Q: The target is the protein-export protein SecB: MTQHFSIRQIYLKDLSFQAPSGAAIFTREWAPEVKVDMNVTHEDIPGGLTEVVLSISTVAMSSGNGAYAIEVLQAGIFQLSGFSAAERERVLMTKCPTILLPYARETIDSLLMKGRFPALILDPIDFEANYRP

The starting minibinder is: PPARAKPKNFGLEFATPAEYKRYREFSKQRISDKLTEVDAADDGLSSGEKARVVADYIDELVAQFLRMLAAENQ

Co-folded model of the target and the binder:
């Protein structure tokens, strides 16, 4: 059976943004320390399609104060056919979140700009290297 | 100056969207409260130490919630 992979949709499923210190954070020196956590989930939907969600949680402290907490759930609908079960799982957990990451990064960048916080630079993420079947 | 970060934790902690949604509901207020607690504390910690306290707390929330999920599957 010939393998087929296509992207049917990419969309922002959910987000949150909180700036717990309010105005006070802007009176202090910007000296950020950021914790980033990621999660990937998928769920089959009708029509032989699969939704993959890349979730990114970003919590920032600056000079000992809480700066922001951001969550982004970046979703895509993918069509996979002709894959074995093992290879399908690998594609959903590596290739799909790799495709979704630039969209999630753009949303984080946008939220930071709206919150008037400096940009966040994420080190490169290699979903393939971190995959554990 | 821009912040830099590398993901230190976890690709695949939560297998389903429902599990992740429950973790978000479990953790959101707890993280917010911890940020406020650390801001208010007069305990002599440096800013770097306070950031580590928050980071460790978040890692513990993940571990705690994973233990709750594992118990539900018993």
């Amino acid at each position: 059976m010939t393998q087929h992979f296509s992207i049917r949709q990419i969309y922002l499923k959910d987000l949150s943004f909180q700036a717990p210190s309010g105005a006070a954070i802007f009176t202090r020196e910007w000296a950020p320390e950021v914790k980033v956590d990621m999660n990937v989930t998928h769920e089959d939907i009708p029509g032989g399609l699969t939704e993959v969600v890349l979730s990114i949680s970003t919590v920032a402290m600056s000079s000992g104060n809480g700066a922001y907490a951001i969550e982004v759930l970046q979703a895509g609908i993918f069509q996979l056919s002709g894959f074995s079960a093992a290879e399908r799982e690998r594609v959903l957990m590596t290739k799909c979140p790799t495709i979704l990451l630039p969209y999630a990064r753009e949303t984080i960048d946008s939220l930071l700009m709206k919150g008037r916080f400096p940009a966040l630079i994420l080190d490169p993420i290699d979903f393939e290297a971190n995959y554990r079947p | 100056p821009p912040a830099r970060a590398k993901p230190k934790n976890f690709g695949l902690e939560f297998a389903t969207p429902a599990e992740y949604k429950r973790y978000r509901e479990f953790s959101k207020q707890r993280i917010s409260d911890k940020l406020t607690e650390v801001d208010a504390a007069d305990d002599g910690l440096s800013s770097g130490e306070k950031a580590r306290v928050v980071a460790d707390y978040i890692d513990e929330l993940v571990a705690q919630f994973l233990r709750m999920l594992a118990a539900e599957n018993q």

A: All structures and binding outcomes discussed here are computed predictions, not measurements.

Q: The first step puts K6E in the binder. It would impair predicted recognition of SecB. True?

A: Not true; predicted recognition stays steady. Loop residue K6 rests against SecB's D123, and glutamate puts a like charge beside that aspartate. The expected repulsion seems to matter little here. The starting design remains the current lead.

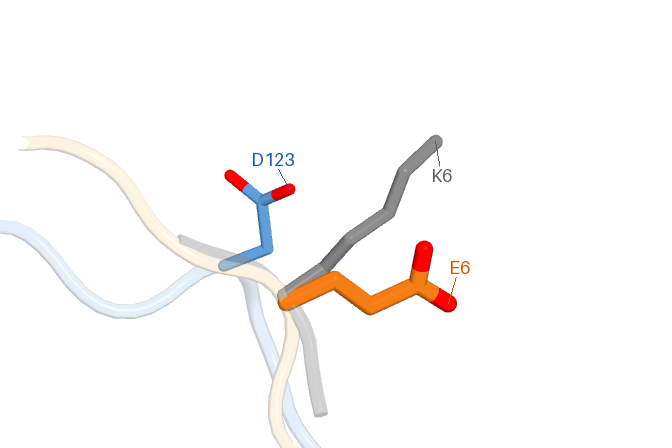
K6E beside SecB's D123, with the old side chain gray, the new one orange and the target blue. Only one of the repeated predictions is pictured each time, with dashes for its possible hydrogen bonds; the text counts only contacts that most of the models share.

Q: Should N9E be avoided?

A: Not necessarily; it's predicted to be neutral. This loop position trades a hydrogen bond to SecB's D37 for packing against its N130, while binder K8 comes near the like charge of target K35. The changes may offset each other, and the mutation isn't kept.

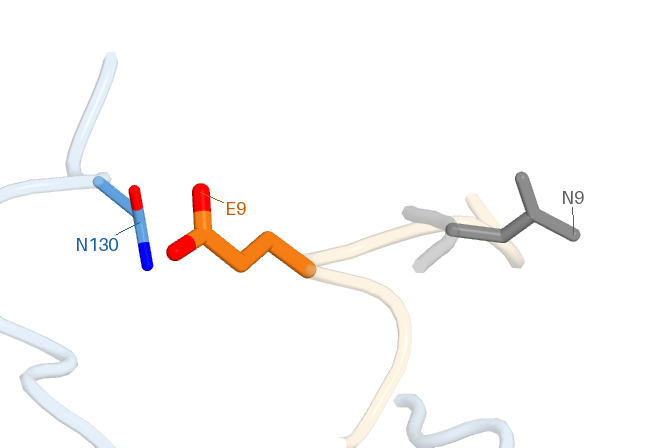
N9E near SecB's N130, with the old binder laid onto the new pose.

Q: True or false: relative to the current lead, L35M would favor predicted binding.

A: True. From the binder's first helix, both side chains touch SecB's P20, V59, M61 and G66, so the contacts alone don't explain the gain. Flexible, unbranched methionine may fit this largely nonpolar patch more comfortably. L35M is carried forward.

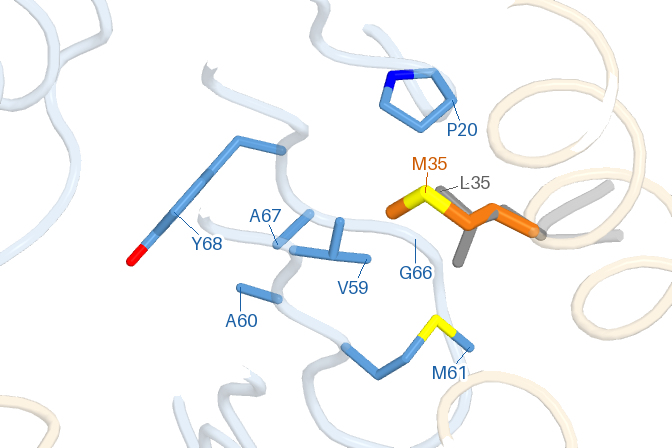
L35M among SecB's P20, V59, M61 and G66.

Q: True or false: A5M/V54D strengthens predicted binding.

A: False; modelled binding gets far weaker, with no reliable placement of the binder. In the current lead, strand residue A5 touches SecB's V34 and V36 and pairs with its backbone at I121 and D123, while V54, in the second helix, meets target M61. Methionine could crowd the strand, or aspartate could put charge against a nonpolar surface. Neither is kept.

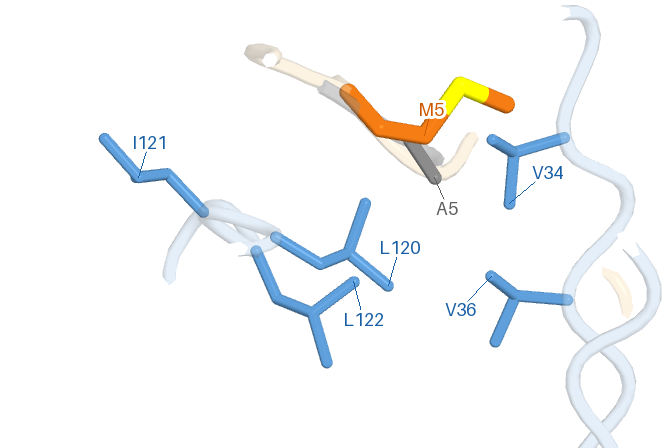
A5M near SecB's V34, V36 and I121.

Q: D59Q would impair recognition in the model. True?

A: True, and severely, so D59 stays. This second-helix aspartate forms a salt bridge with SecB's K35, despite lying near its D37. With glutamine, no dependable complex is predicted, which suggests that the attraction matters more than the neighboring repulsion.

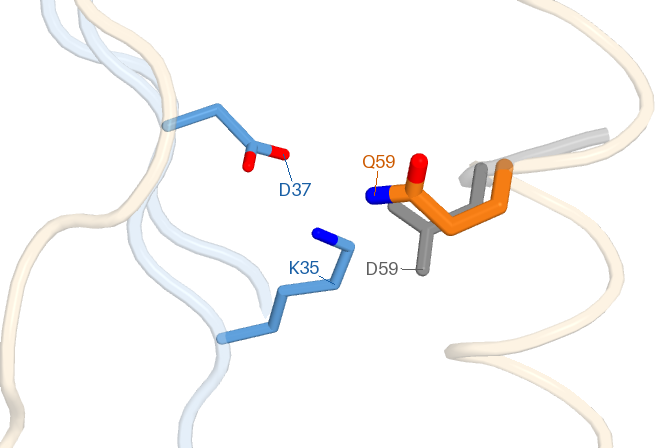
D59Q beside SecB's K35 and D37.

Q: Should D39Y be avoided?

A: Yes, predicted binding drops sharply. D39, in the binder's first helix, hydrogen-bonds to SecB's S21 and N65. Tyrosine leaves the binder's placement uncertain, perhaps because its ring is too bulky for this polar spot. The current lead stands.

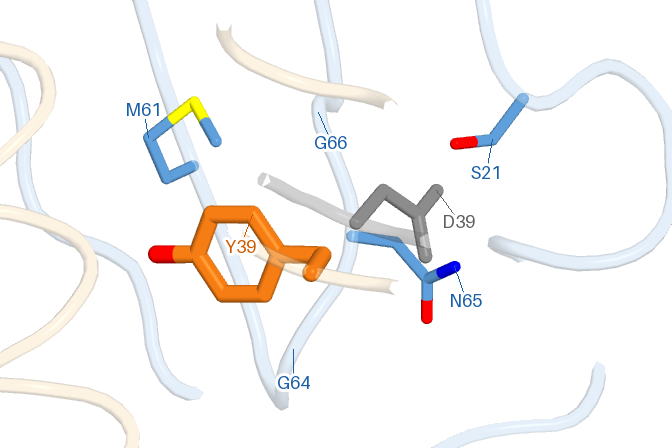
D39Y near SecB's S21, N65 and G66.

Q: True or false: compared with the current lead, P7L/F10W would favor modelled binding.

A: False; it would be about the same. Both loop positions keep touching SecB's M38 but give up contacts with its V36, I125, F127 and N130 between them. Binder G11 gains a backbone hydrogen bond to target M38, and binder P1 meets target W30, possibly compensating. The pair isn't kept.

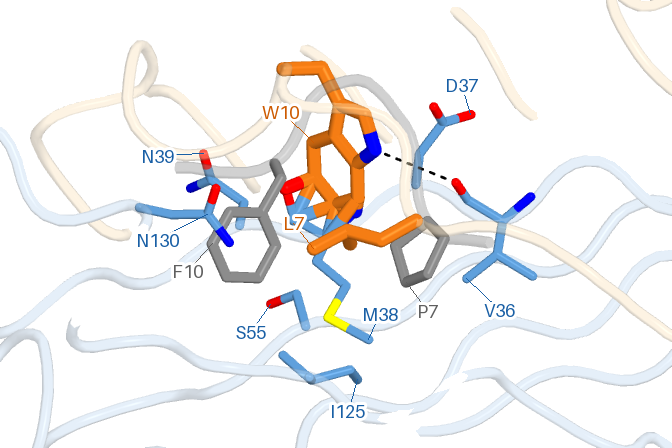
P7L/F10W around SecB's V36, M38, I125 and N130.

Q: True or false: N9M/D39S is expected to strengthen binding.

A: True, predicted binding improves greatly, and this becomes the current lead. Binder position 9 leaves SecB's D37 to lie against its M38, F127 and N130, a partly hydrophobic patch suited to methionine. Binder S39 still touches target N65, but replaces hydrogen bonds to target S21 and N65 with one to the backbone of G66. Elsewhere, binder R24 loses its salt bridge to target E71. The credit can't be divided between the mutations.

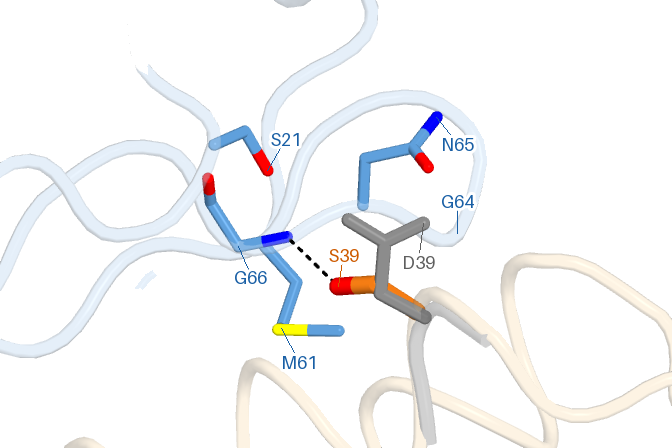
D39S near SecB's S21, N65 and G66.

Q: A3W/S39E would impair predicted recognition. True?

A: True, so both are set aside. In the binder's strand, W3 reaches SecB's W30 but loses a backbone hydrogen bond to its A119, and binder P1 lets go of that target tryptophan. E39 adds hydrogen bonds to target S21 and N65. Disturbed strand pairing may outweigh those additions, though neither mutation is isolated.

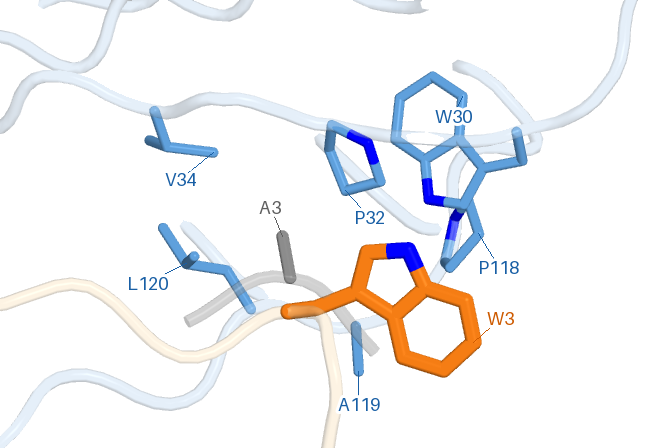
A3W beside SecB's W30, P32 and A119.

Q: Should V54L/I58T be avoided?

A: Yes, computed binding drops. In the second helix, L54 touches SecB's V59 as well as its M61, while T58 swaps isoleucine's packing against target K35 and V59 for a hydrogen bond to that lysine. Binder M35 also loses target M61. The nonpolar fit plausibly suffers, and the current lead is unchanged.

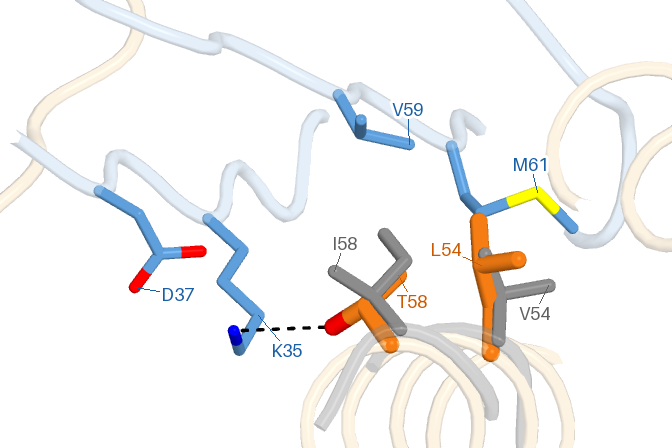
V54L/I58T facing SecB's K35, V59 and M61.

Q: True or false: relative to the current lead, P7M/M35L would favor predicted binding.

A: False; the prediction is weaker binding, and neither is kept. Loop position 7 exchanges SecB's D123 for its I125, while leucine at 35 loses methionine's contact with target Y68. That agrees with the earlier preference for M35, although P7M may contribute.

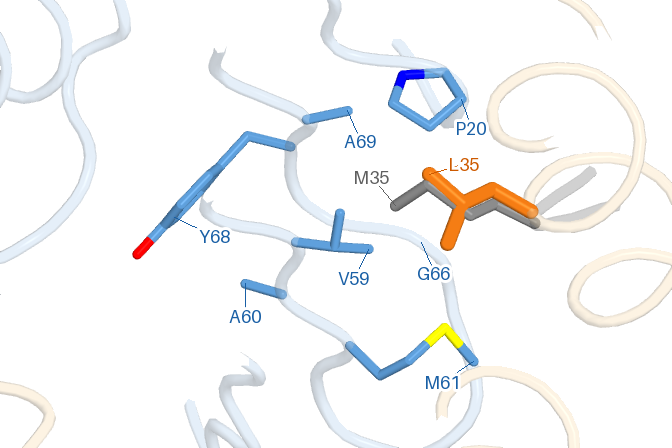
M35L among SecB's P20, V59, M61 and Y68.

Q: True or false: F14K strengthens modelled binding.

A: True, it improves, and F14K joins the current lead. Loop residue F14 lies against SecB's N39, whereas lysine finds no lasting partner. Any benefit seems indirect: binder R24 regains its salt bridge to target E71 and binder F10 meets target S57, although the binder's P1 and P17 lose contacts.

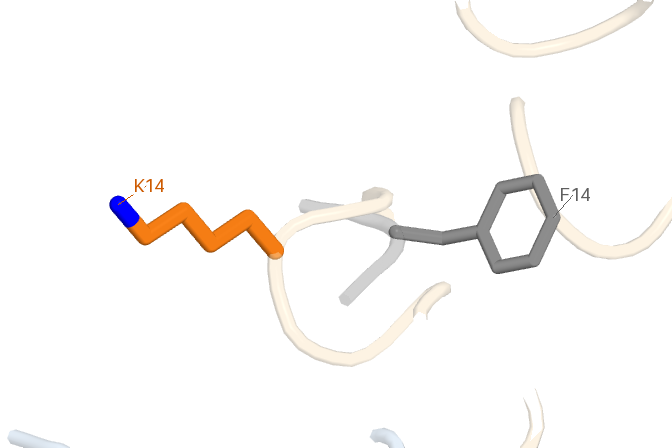
F14K, with the old binder laid onto the new pose and no target residue close enough to draw.

Q: A51I would impair predicted recognition. True?

A: True, by a wide margin, so A51 stays. This second-helix alanine sits against SecB's E33 and M61. Isoleucine also reaches target V59, but binder I31 loses that valine, and the binder's M35 and V54 both lose target M61. The larger side chain probably wedges its neighbors off the surface.

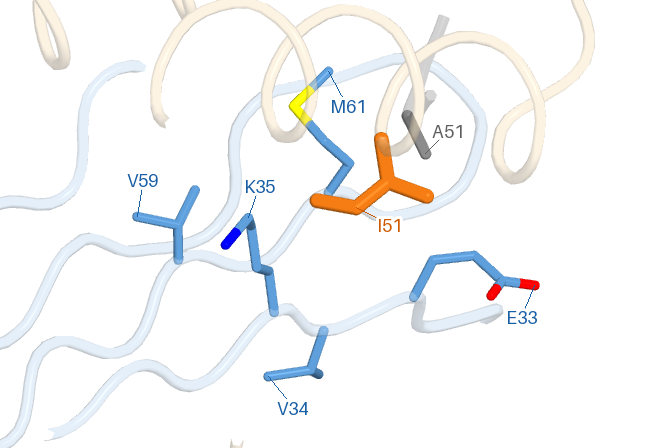
A51I against SecB's E33, V59 and M61.

Q: Should G48K be avoided?

A: Not necessarily; the predicted effect is neutral. Glycine in the second helix only grazes SecB's E33, while lysine forms a salt bridge with it. Charge pairs exposed to water often add little, which may apply here. The current lead stays as it is.

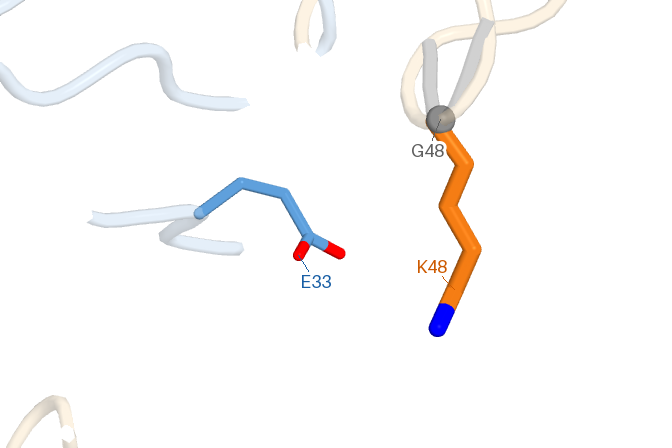
G48K beside SecB's E33.

Q: True or false: against the current lead, R4A/R24M would favor computed binding.

A: False; it would disfavor it, so both arginines stay. Strand residue R4 packs against SecB's I121 and forms a salt bridge with its D123, which alanine cannot do. In the first helix, M24 retains packing but loses arginine's salt bridges to target D14 and E71. Lost charge pairing is a likely cause, at either site or both.

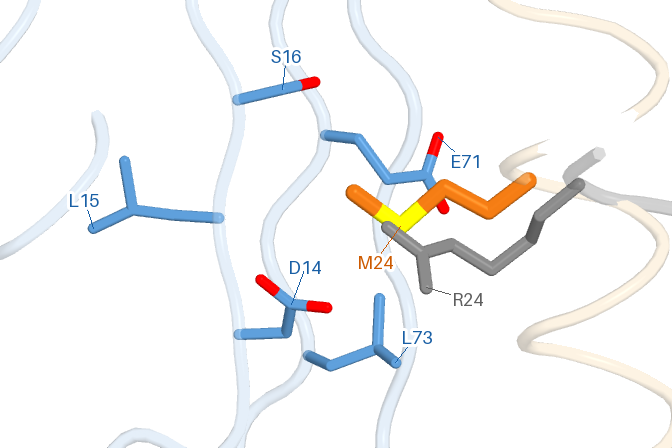
R24M near SecB's D14, E71 and L73.

Q: True or false: F10S/G48K strengthens predicted binding.

A: True, and both are carried forward. Loop residue S10 gives up phenylalanine's packing, keeps the backbone pairing with SecB's M38 and adds a hydrogen bond to its N39. Binder K48 again pairs with target E33, and binder K14 now reaches the backbone of target R132. Since G48K alone is neutral on the same design, F10S appears to make the difference, at least alongside K48.

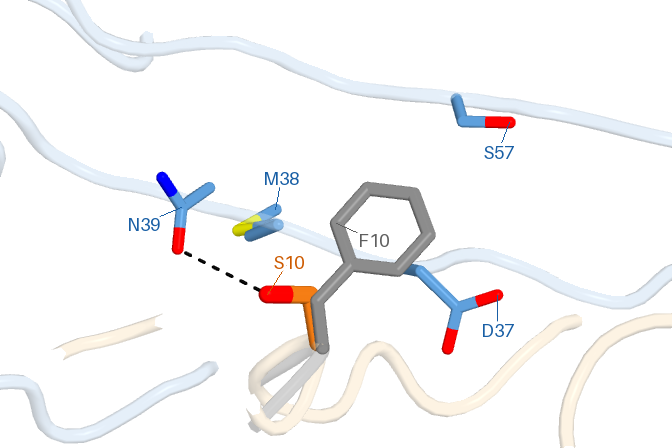
F10S beside SecB's D37, M38, N39 and S57.

Q: K6Y/M9N would impair recognition in the model. True?

A: True, and neither is kept. Y6 rests against SecB's D123 as lysine does, but N9 only brushes the target where methionine packs against SecB's M38, F127 and N130. Binder K14 also loses its bond to target R132. The contacts point toward position 9, without clearing K6Y.

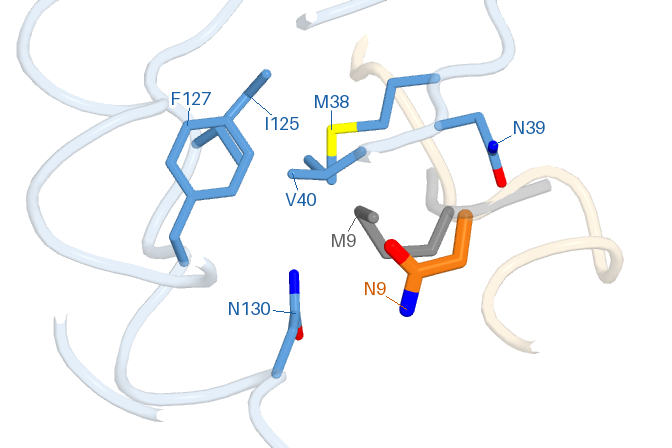
M9N near SecB's M38, F127 and N130.

Q: Should P1N/K50R be avoided?

A: Not necessarily; predicted binding is essentially unchanged. Either residue at the binder's tip only skims SecB's W30 and P118, and R50 in the second helix preserves lysine's charge and its contact with target G64. The current lead is retained.

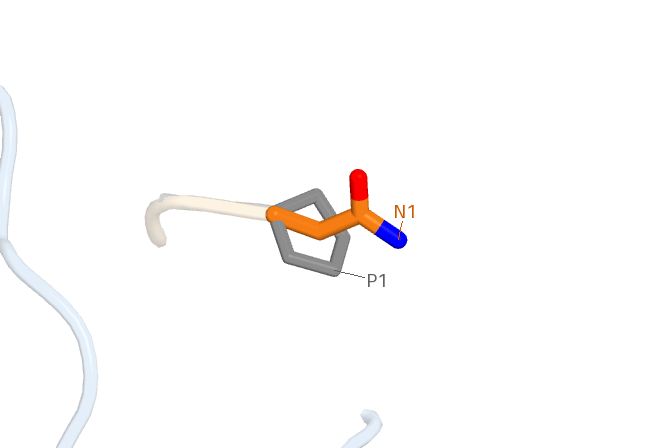
P1N, with no target residue close enough to draw.

Q: Which design comes out best overall?

A: The one carrying N9M/F10S/F14K/L35M/D39S/G48K. It is predicted to bind far better than the start, with a confidently modelled interface: PPARAKPKMSGLEKATPAEYKRYREFSKQRISDKMTEVSAADDGLSSKEKARVVADYIDELVAQFLRMLAAENQ

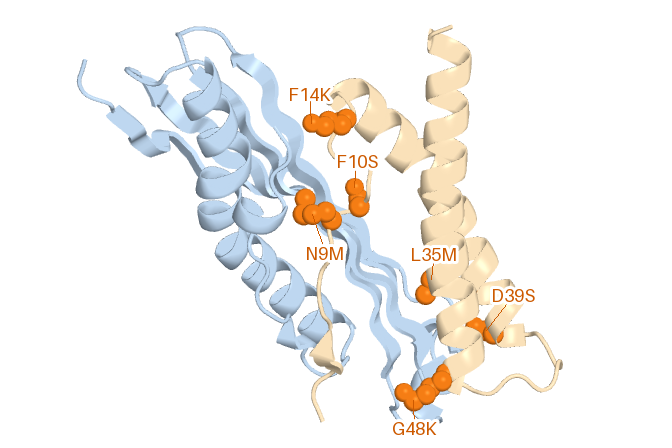
The whole final complex, with SecB pale blue, the binder pale orange and side chains that differ from the start as orange spheres.

Q: What does SecB want from a binder?

A: The predictions favor a short strand paired with SecB's backbone at A119, I121 and D123, with small alanines at binder positions 3 and 5. In the following loop, they favor methionine at 9 against SecB's M38 and F127, serine at 10 beside its N39, and lysine over phenylalanine at 14.

On the helices, they favor a close nonpolar fit around SecB's V59 and M61, supplied by the binder's M35, A51, V54 and I58, with a small polar residue at 39. The charges to preserve are binder D59 opposite target K35 and, judged as a pair, binder R4 and R24 opposite target D123, D14 and E71. Binder positions 1, 6, 48 and 50 tolerate at least some change.

The predictions argue most clearly against bulk at binder positions 39 and 51 and against neutralizing D59. Larger strand residues and polar replacements at 54 or 58 also look unfavorable, though that evidence comes only from paired mutations.